# Antibody Fv replacements against a Ref family protein from Endozoicomonas

Target, the Endozoicomonas Ref family protein (possibly one domain of it): MKRQQYKNLAASIGCLACEKMNMPGTPAQLHHPRAGQGMAQRASDYDVIPLCREHHQGSVLSVHMTPVEFKFLFGTEQQLSDETRQRVADLKQQSIGGSYD

Starting Fv, numbered sequentially along each chain: VH: DVQLQESGPSLVKPSQTLSLTCSVTGDSISRGLWSWIRKFPGNRLEYMGYVVFKDFTDYNPSLKSRISITRDTSKNQYYLDLNSVTTEDTATYYCANLYFDYWGQGTLVTVSA VL: DIVLTQSPATLSVTPGNSVSLSCRASQSIGEMLHWYQQKSHESPRLLIKYADELMSGIPSRFRGRGRGTRFRLSINSVETEDFGMYFCQQSSISPTTFGGGTKLEIK

Predicted complex (target, then binder):
Amino acid sequence: MKRQQYKNLAASIGCLACEKMNMPGTPAQLHHPRAGQGMAQRASDYDVIPLCREHHQGSVLSVHMTPVEFKFLFGTEQQLSDETRQRVADLKQQSIGGSYD
Amino acid sequence: DVQLQESGPSLVKPSQTLSLTCSVTGDSISRGLWSWIRKFPGNRLEYMGYVVFKDFTDYNPSLKSRISITRDTSKNQYYLDLNSVTTEDTATYYCANLYFDYWGQGTLVTVSA
Amino acid sequence: DIVLTQSPATLSVTPGNSVSLSCRASQSIGEMLHWYQQKSHESPRLLIKYADELMSGIPSRFRGRGRGTRFRLSINSVETEDFGMYFCQQSSISPTTFGGGTKLEIK
């Protein structure tokens, strides 16, 4: 899957944190996790996590401003990145009308 | 449609504990972030705190020694307890979901001898 | 705590005219500034998130702008239903805080 297609599908999920709070469909930004970052921006584009601005950078409950609380409530960045990759894979299969095994 | 409604006494004496209930309909509070906000005479709004799933709480530091926010998912209610009130705690109290635009109607609580 | 200073405290306007309300933060809050309307006997209503993102169902005559410490809410061609209190709120720095409000009233 190409990088821009992946990012488009990831953003289409909406904010994962809002969804876990039973508020699906909140528009999301793409958060690039800090863990494992390198000089190659392309590699990190498959690690993005869709989060609304509040859960991305807000002072109340966000991955940037309250990382311990965020991790406790929503999971690690790795867990959320893995979940995002699975959700994107599922969306791609739906768009081609099912599995092709 | 999510709806929130505050209930509790309209008059509390100084030094007592103010206790309010927010009843939520149209959604479950088992997940989500549920907050209390108050509006003083003169239109000043103050964020008080929240409770969120797994019963994690956060409180405005100005209230931290006096405030408790709890929830009961079986009743779909969450609660405010504010200890040792004074006349300066006279305000309209709102329950609200912090991340969606759902607010209760507000309830005026007067603290008076 | 971040202090949000709203001005003017009261703004009298004839319906059909345009107005601009100010919210100034005591330090930079980026774009994490939100606007609420509260009409008499109603609860607050979120109008604009993140300085300029109009909420669904809010008329396009409402417009927000700003970044950093200076923010404005504009209402183009005020209608009679727009009268009431307007509050700004910041969510950049804990604890979240509100401005003192601007009362928009009929002239």

All structures and outcomes here came from computed predictions, and no affinity was measured.

## Round 1: heavy D27T

Predicted binding under heavy D27T was preserved. In CDR-H1, Asp27 had hydrogen bonded to target Asn22, whereas threonine found no lasting partner, suggesting that the bond was dispensable. The starting design remained the current lead.

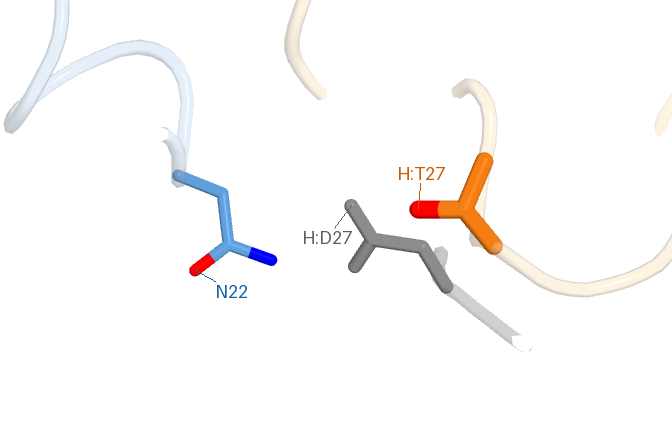
Heavy D27T beside target Asn22, with the old side chain gray, the new one orange and target residues blue. Dashes in these pictures mark polar contacts in a single prediction; the text counts only contacts that most of the models share.

## Round 2: light S94I

After light S94I, modelled binding moved neither up nor down. Ser94 in CDR-L3 had only grazed target Ser59, while the larger isoleucine rested against Ser59 and Met65. Heavy Leu33 also reached target Leu61, and light Thr96 reached target Val60. The extra contact brought no clear benefit, and the replacement was dropped.

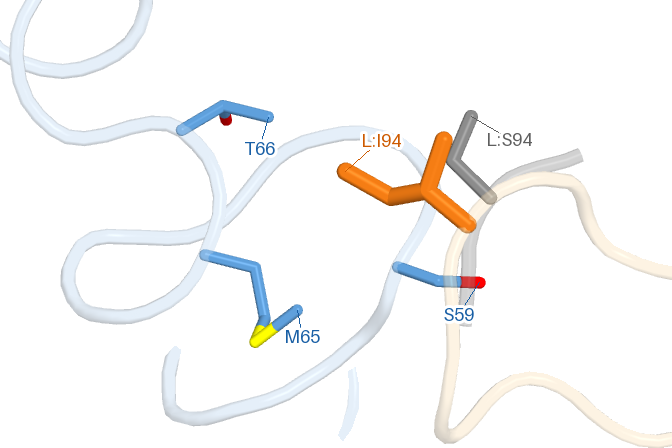
Light S94I with target Ser59, Met65 and Thr66.

## Round 3: light S91D and S92L

With light S91D and S92L, the predicted grip was tighter than before. Ser91 in CDR-L3 had hydrogen bonded to target Glu54 and Ser59. Aspartate kept the links to Ser59 and added side-chain hydrogen bonding to it, although its negative charge now sat near Glu54. Leu92, like the serine before it, brushed target Ser59 and Met65, and it also skimmed Gln57. Heavy Leu33 gained contact with target Val60 and Leu61.

Better anchoring of this target loop may have outweighed the repulsion, but neither replacement was tested alone. The pair became the current lead.

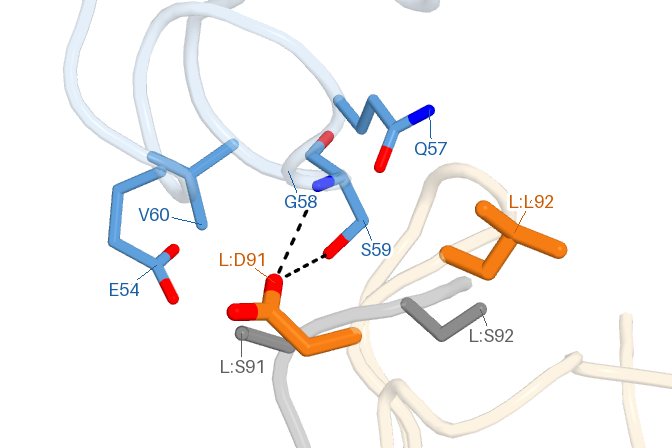
Light S91D and S92L with target Glu54, Gln57, Gly58, Ser59 and Val60.

## Round 4: heavy L33F

Heavy L33F was predicted to be a far worse binder than the current lead. Leu33 in CDR-H1 had nestled against target Val60 and Leu61, and with phenylalanine the complex could not be modelled reliably. A rigid ring may have been too bulky there, so leucine stayed.

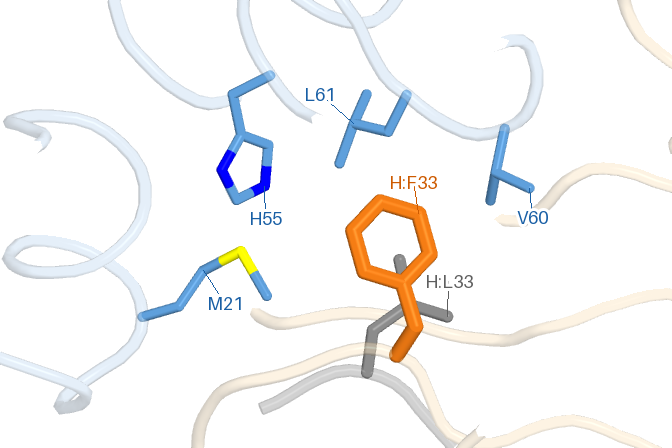
Heavy L33F, laid onto the earlier design's pose, with target Met21, His55, Val60 and Leu61.

## Round 5: heavy F53S

Heavy F53S yielded a binder expected to grip far less firmly, and it was discarded. Phe53 in CDR-H2 had covered a hydrophobic patch made of target Met21, Leu73 and Phe74. The variant had no dependable binding arrangement, probably because a small polar serine could not replace that nonpolar surface.

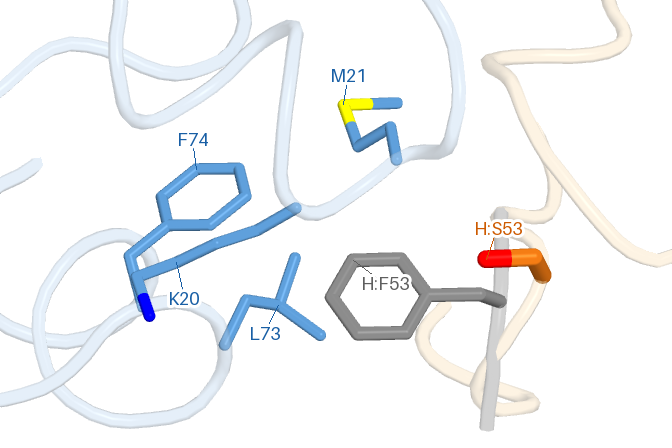
Heavy F53S with target Lys20, Met21, Leu73 and Phe74.

## Round 6: heavy G32R and light S94D

Predicted binding under heavy G32R and light S94D was severely impaired. In the current lead, heavy Gly32 in CDR-H1 shared a main-chain hydrogen bond with target Met21, and light Ser94 bonded to the backbone of target Ser59. The variant's placement was uncertain. Arginine might have crowded that close backbone approach, or aspartate might have suited the loop poorly. Neither was kept.

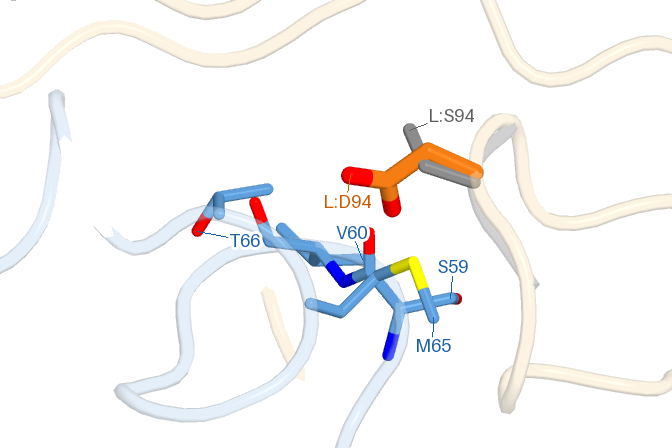
Light S94D, laid onto the earlier design's pose, with target Ser59, Val60, Met65 and Thr66.

## Round 7: heavy L33H

After heavy L33H, modelled binding fell sharply. Histidine put a polar ring where leucine had met target Val60 and Leu61, and no trustworthy complex emerged. Since nonpolar phenylalanine had fared similarly, shape seemed a likelier explanation than polarity alone. Leucine was retained.

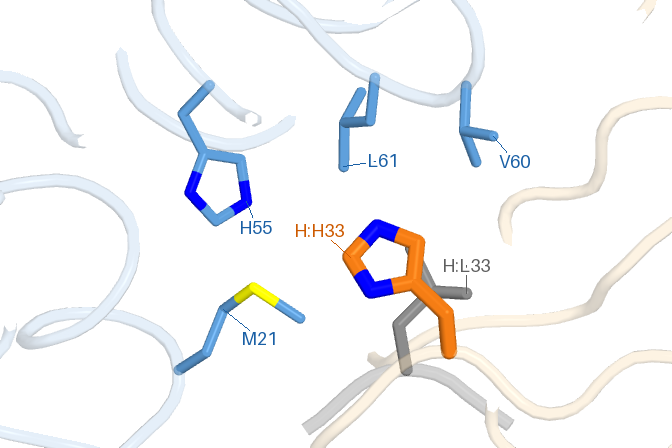
Heavy L33H with target Met21, His55, Val60 and Leu61.

## Round 8: heavy Y50V and light E31D

With heavy Y50V and light E31D, the predicted grip was much looser. Heavy Tyr50 in CDR-H2 had leaned on target Val60, while light Glu31 in CDR-L1 lay just within reach of target Arg53. Both replacements shortened the side chain and may have left those partners out of range, but the structure was too uncertain to tell. The current lead stood.

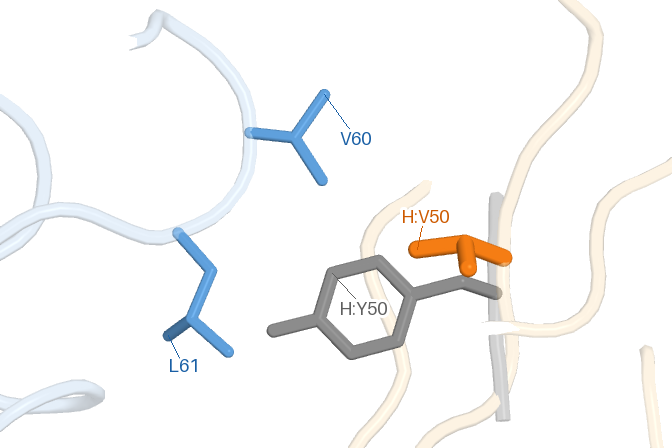
Heavy Y50V with target Val60 and Leu61.

## Round 9: heavy S30I and light Y50Q

The variant with heavy S30I and light Y50Q was a far worse binder in the prediction and was set aside. Heavy Ser30 in CDR-H1 had no regular target partner, whereas light Tyr50 in CDR-L2 lay against target Arg53. No convincing arrangement was found. Aromatic rings pair well with arginine, making the lost tyrosine the more obvious suspect, though isoleucine could have contributed.

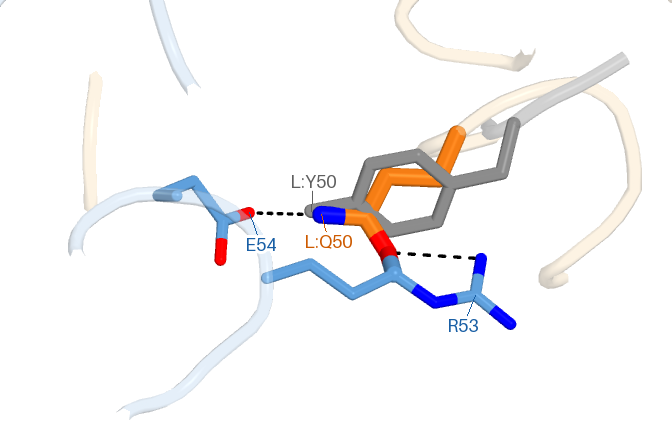
Light Y50Q with target Arg53 and Glu54.

## Round 10: light Y50I and S94E

Light Y50I and S94E gave a binder modelled to hold the target much less firmly. Isoleucine offered target Arg53 no aromatic face, and glutamate put a longer, charged side chain where Ser94 had bonded to the backbone of target Ser59. Either could have accounted for the poorly defined complex, and both were dropped.

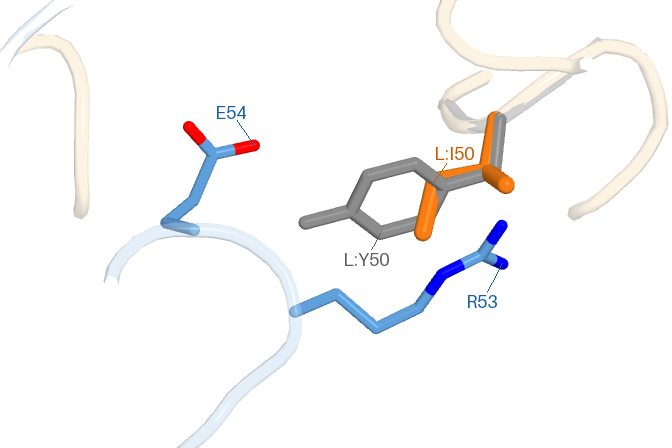
Light Y50I, laid onto the earlier design's pose, with target Arg53 and Glu54.

## Round 11: heavy F56W and Y99R

Expected binding under heavy F56W and Y99R was greatly impaired. Phe56 in CDR-H2 had sat against target Glu69, Phe72 and Leu73. Tyr99 in CDR-H3 had contacted target Met21, Met23, Glu54 and His55, hydrogen bonding to the histidine. The variant could not be placed with confidence. Tryptophan may have been too large, or arginine a poor match for the methionines, and neither was adopted.

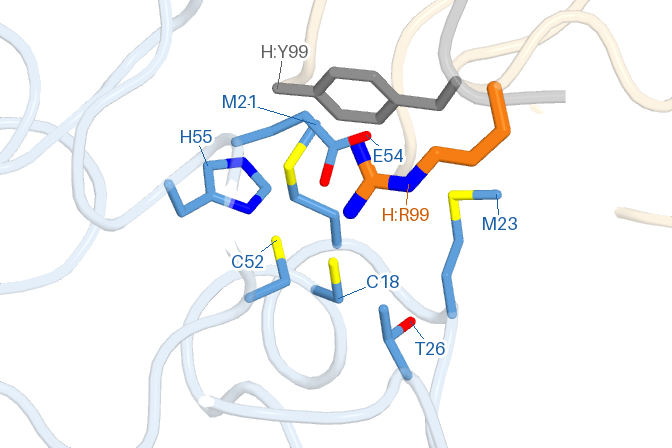
Heavy Y99R with target Met21, Met23, Glu54, His55 and neighboring residues.

## Round 12: heavy Y50V and light Y50N

After heavy Y50V and light Y50N, computed binding dropped steeply. These replacements removed the heavy-chain ring beside target Val60 and the light-chain ring beside target Arg53, leaving the docking unresolved. Every variant lacking either tyrosine had fared badly, though always with another replacement present. Both tyrosines stayed.

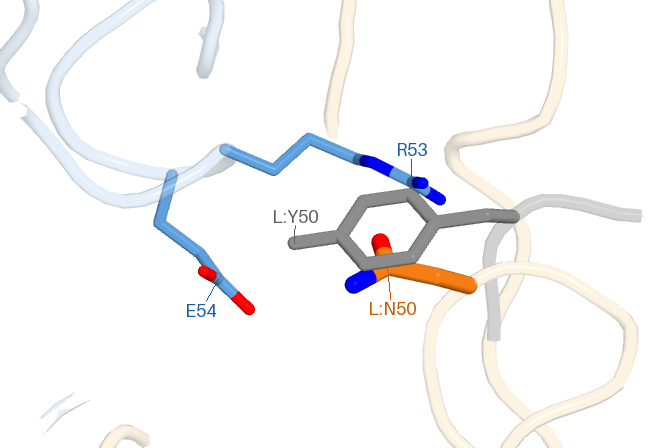
Light Y50N with target Arg53 and Glu54.

## Round 13: heavy F53Y and light T96S

With heavy F53Y and light T96S, the modelled grip was far looser. Tyrosine added a hydroxyl to the ring facing target Met21, Leu73 and Phe74. Serine removed a methyl from CDR-L3 Thr96, which had lightly touched target Ser59 and Val60. No reliable structure resulted. A hydroxyl could be costly in that oily patch, but its effect was not isolated. The pair was rejected.

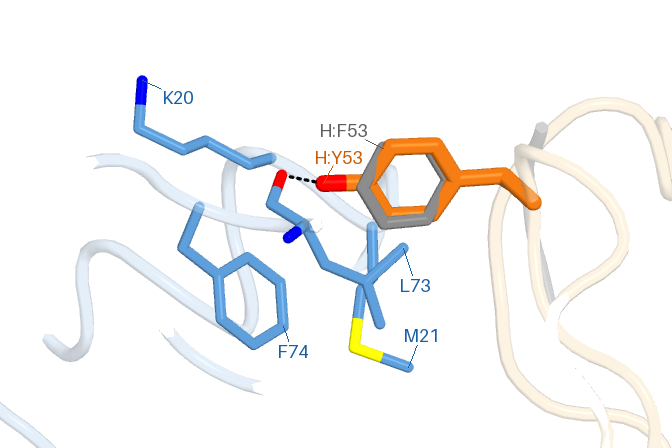
Heavy F53Y with target Lys20, Met21, Leu73 and Phe74.

## Round 14: heavy L98S

Heavy L98S was predicted to be a better binder than the current lead. Neither leucine nor serine at this CDR-H3 position made persistent target contact. Meanwhile, heavy Tyr99 lost contact with target Met21, and heavy Phe100 with target Met23. The contacts did not explain the gain, which may have come indirectly from the loop's shape. Ser98 was carried forward.

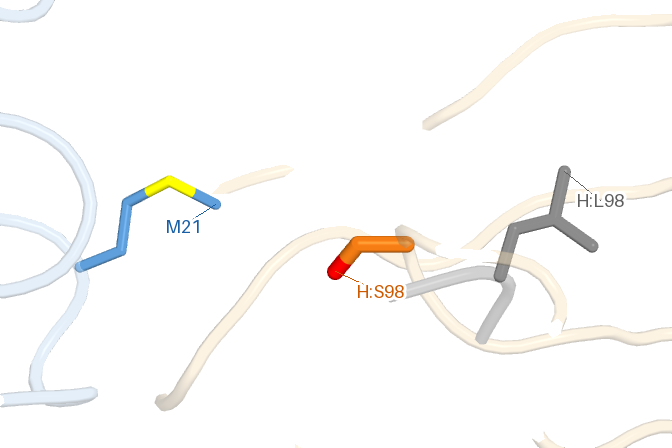
Heavy L98S with target Met21.

## Round 15: light M32F and L92A

Light M32F and L92A yielded a binder predicted to grip less firmly. Met32 in CDR-L1 had rested on target Gln57, and phenylalanine extended that contact to Arg53 and Gly58. Ala92 still grazed target Ser59 and Met65 but no longer Gln57.

Other contacts formed, including light Glu31 with target Arg53. However, heavy Gly32 lost its main-chain bond to target Met21, and light Asp91 lost a bond to the backbone of target Ser59. The larger ring may have nudged the Fv out of position. The current lead was unchanged.

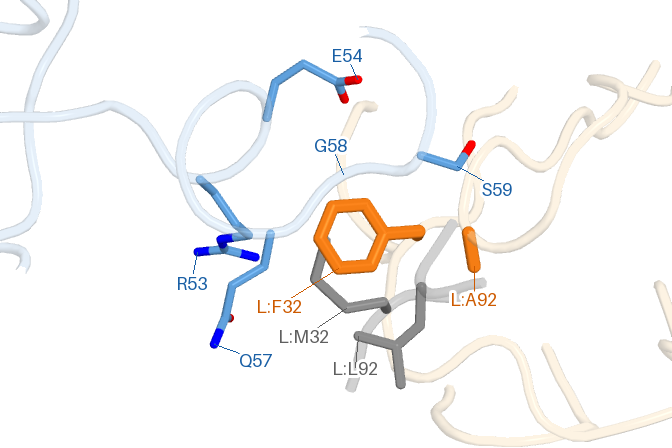
Light M32F and L92A with target Arg53, Glu54, Gln57, Gly58 and Ser59.

## Round 16: light L92A and S94T

Predicted binding under light L92A and S94T was improved. Ala92 kept leucine's glancing contacts with target Gln57, Ser59 and Met65, suggesting that bulk was unnecessary there. In the current lead, Ser94 had lain against target Met65, whereas threonine hydrogen bonded to the backbone of Ser59. Its branched side chain may have held the hydroxyl in a useful position, although the credit could not be divided. Both replacements entered the current lead.

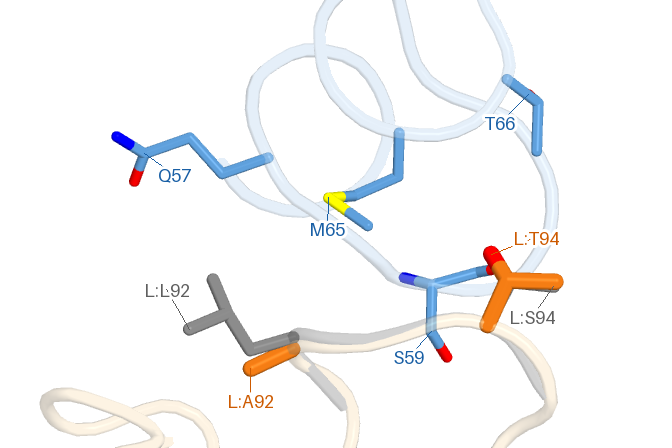
Light S94T and L92A with target Gln57, Ser59, Met65 and Thr66.

## Round 17: heavy F100L and light M32F

After heavy F100L and light M32F, modelled binding moved a long way down. Heavy Phe100 in CDR-H3 had just reached target Val60, and leucine made no steady contact. Light Phe32 again spread from target Gln57 to Arg53 and Gly58.

Despite gains such as heavy Val52 meeting target Leu61, heavy Gly32 again lost its bond to target Met21. Heavy Leu33 also left target Val60, and heavy Phe56 left target Phe72. The repeated pattern cast suspicion on light Phe32 without clearing heavy Leu100. Neither was kept.

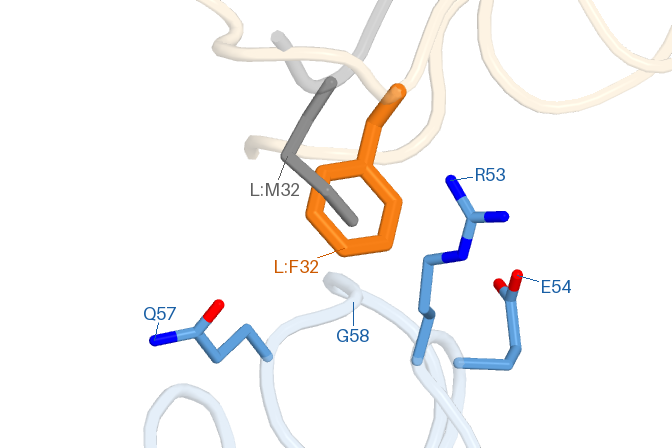
Light M32F with target Arg53, Glu54, Gln57 and Gly58.

## The resulting design and what the predictions favored

The best design was the round 16 lead, carrying heavy L98S and light S91D, S92A and S94T. It was predicted to bind far better than the start, with moderate confidence in the interface.

Final sequence: VH: DVQLQESGPSLVKPSQTLSLTCSVTGDSISRGLWSWIRKFPGNRLEYMGYVVFKDFTDYNPSLKSRISITRDTSKNQYYLDLNSVTTEDTATYYCANSYFDYWGQGTLVTVSA VL: DIVLTQSPATLSVTPGNSVSLSCRASQSIGEMLHWYQQKSHESPRLLIKYADELMSGIPSRFRGRGRGTRFRLSINSVETEDFGMYFCQQDAITPTTFGGGTKLEIK

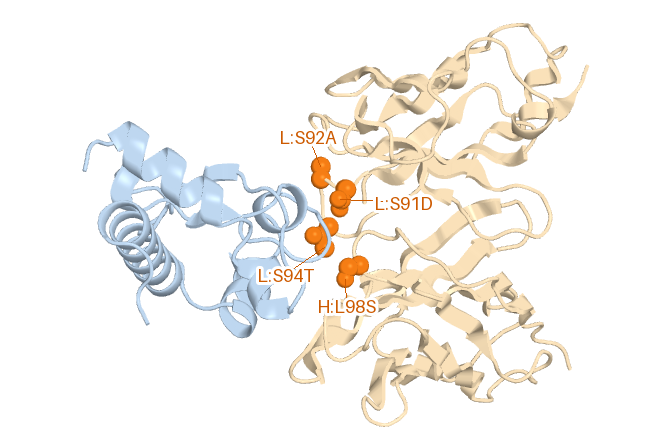
The final complex, with the target pale blue, the binder pale orange and side chains that differ from the start as orange spheres.

The predictions favored hydrophobic cover from the heavy chain: Phe53 over target Met21, Leu73 and Phe74, and aliphatic Leu33 against target Val60 and Leu61. The preferred designs also kept aromatic heavy Tyr50 by target Val60, Phe56 by the helix carrying target Phe72 and Leu73, and Tyr99 by target Met23, Glu54 and His55. Heavy Gly32 supplied the backbone bond to target Met21, and serine beat leucine at heavy 98.

On the light chain, the favored arrangement met target Arg53 with the Tyr50 ring and salt bridges from Glu31 and Glu53. Compact, polar Asp91 and Thr94 hydrogen bonded to target Ser59, with alanine sufficient at 92.

The clearest things to avoid were rings at heavy 33 and a small polar residue at heavy 53. Paired replacements argued more tentatively against losing either Tyr50, acids at light 94 and phenylalanine at light 32. Added contact alone did not ensure better predicted binding, particularly when backbone hydrogen bonds were lost.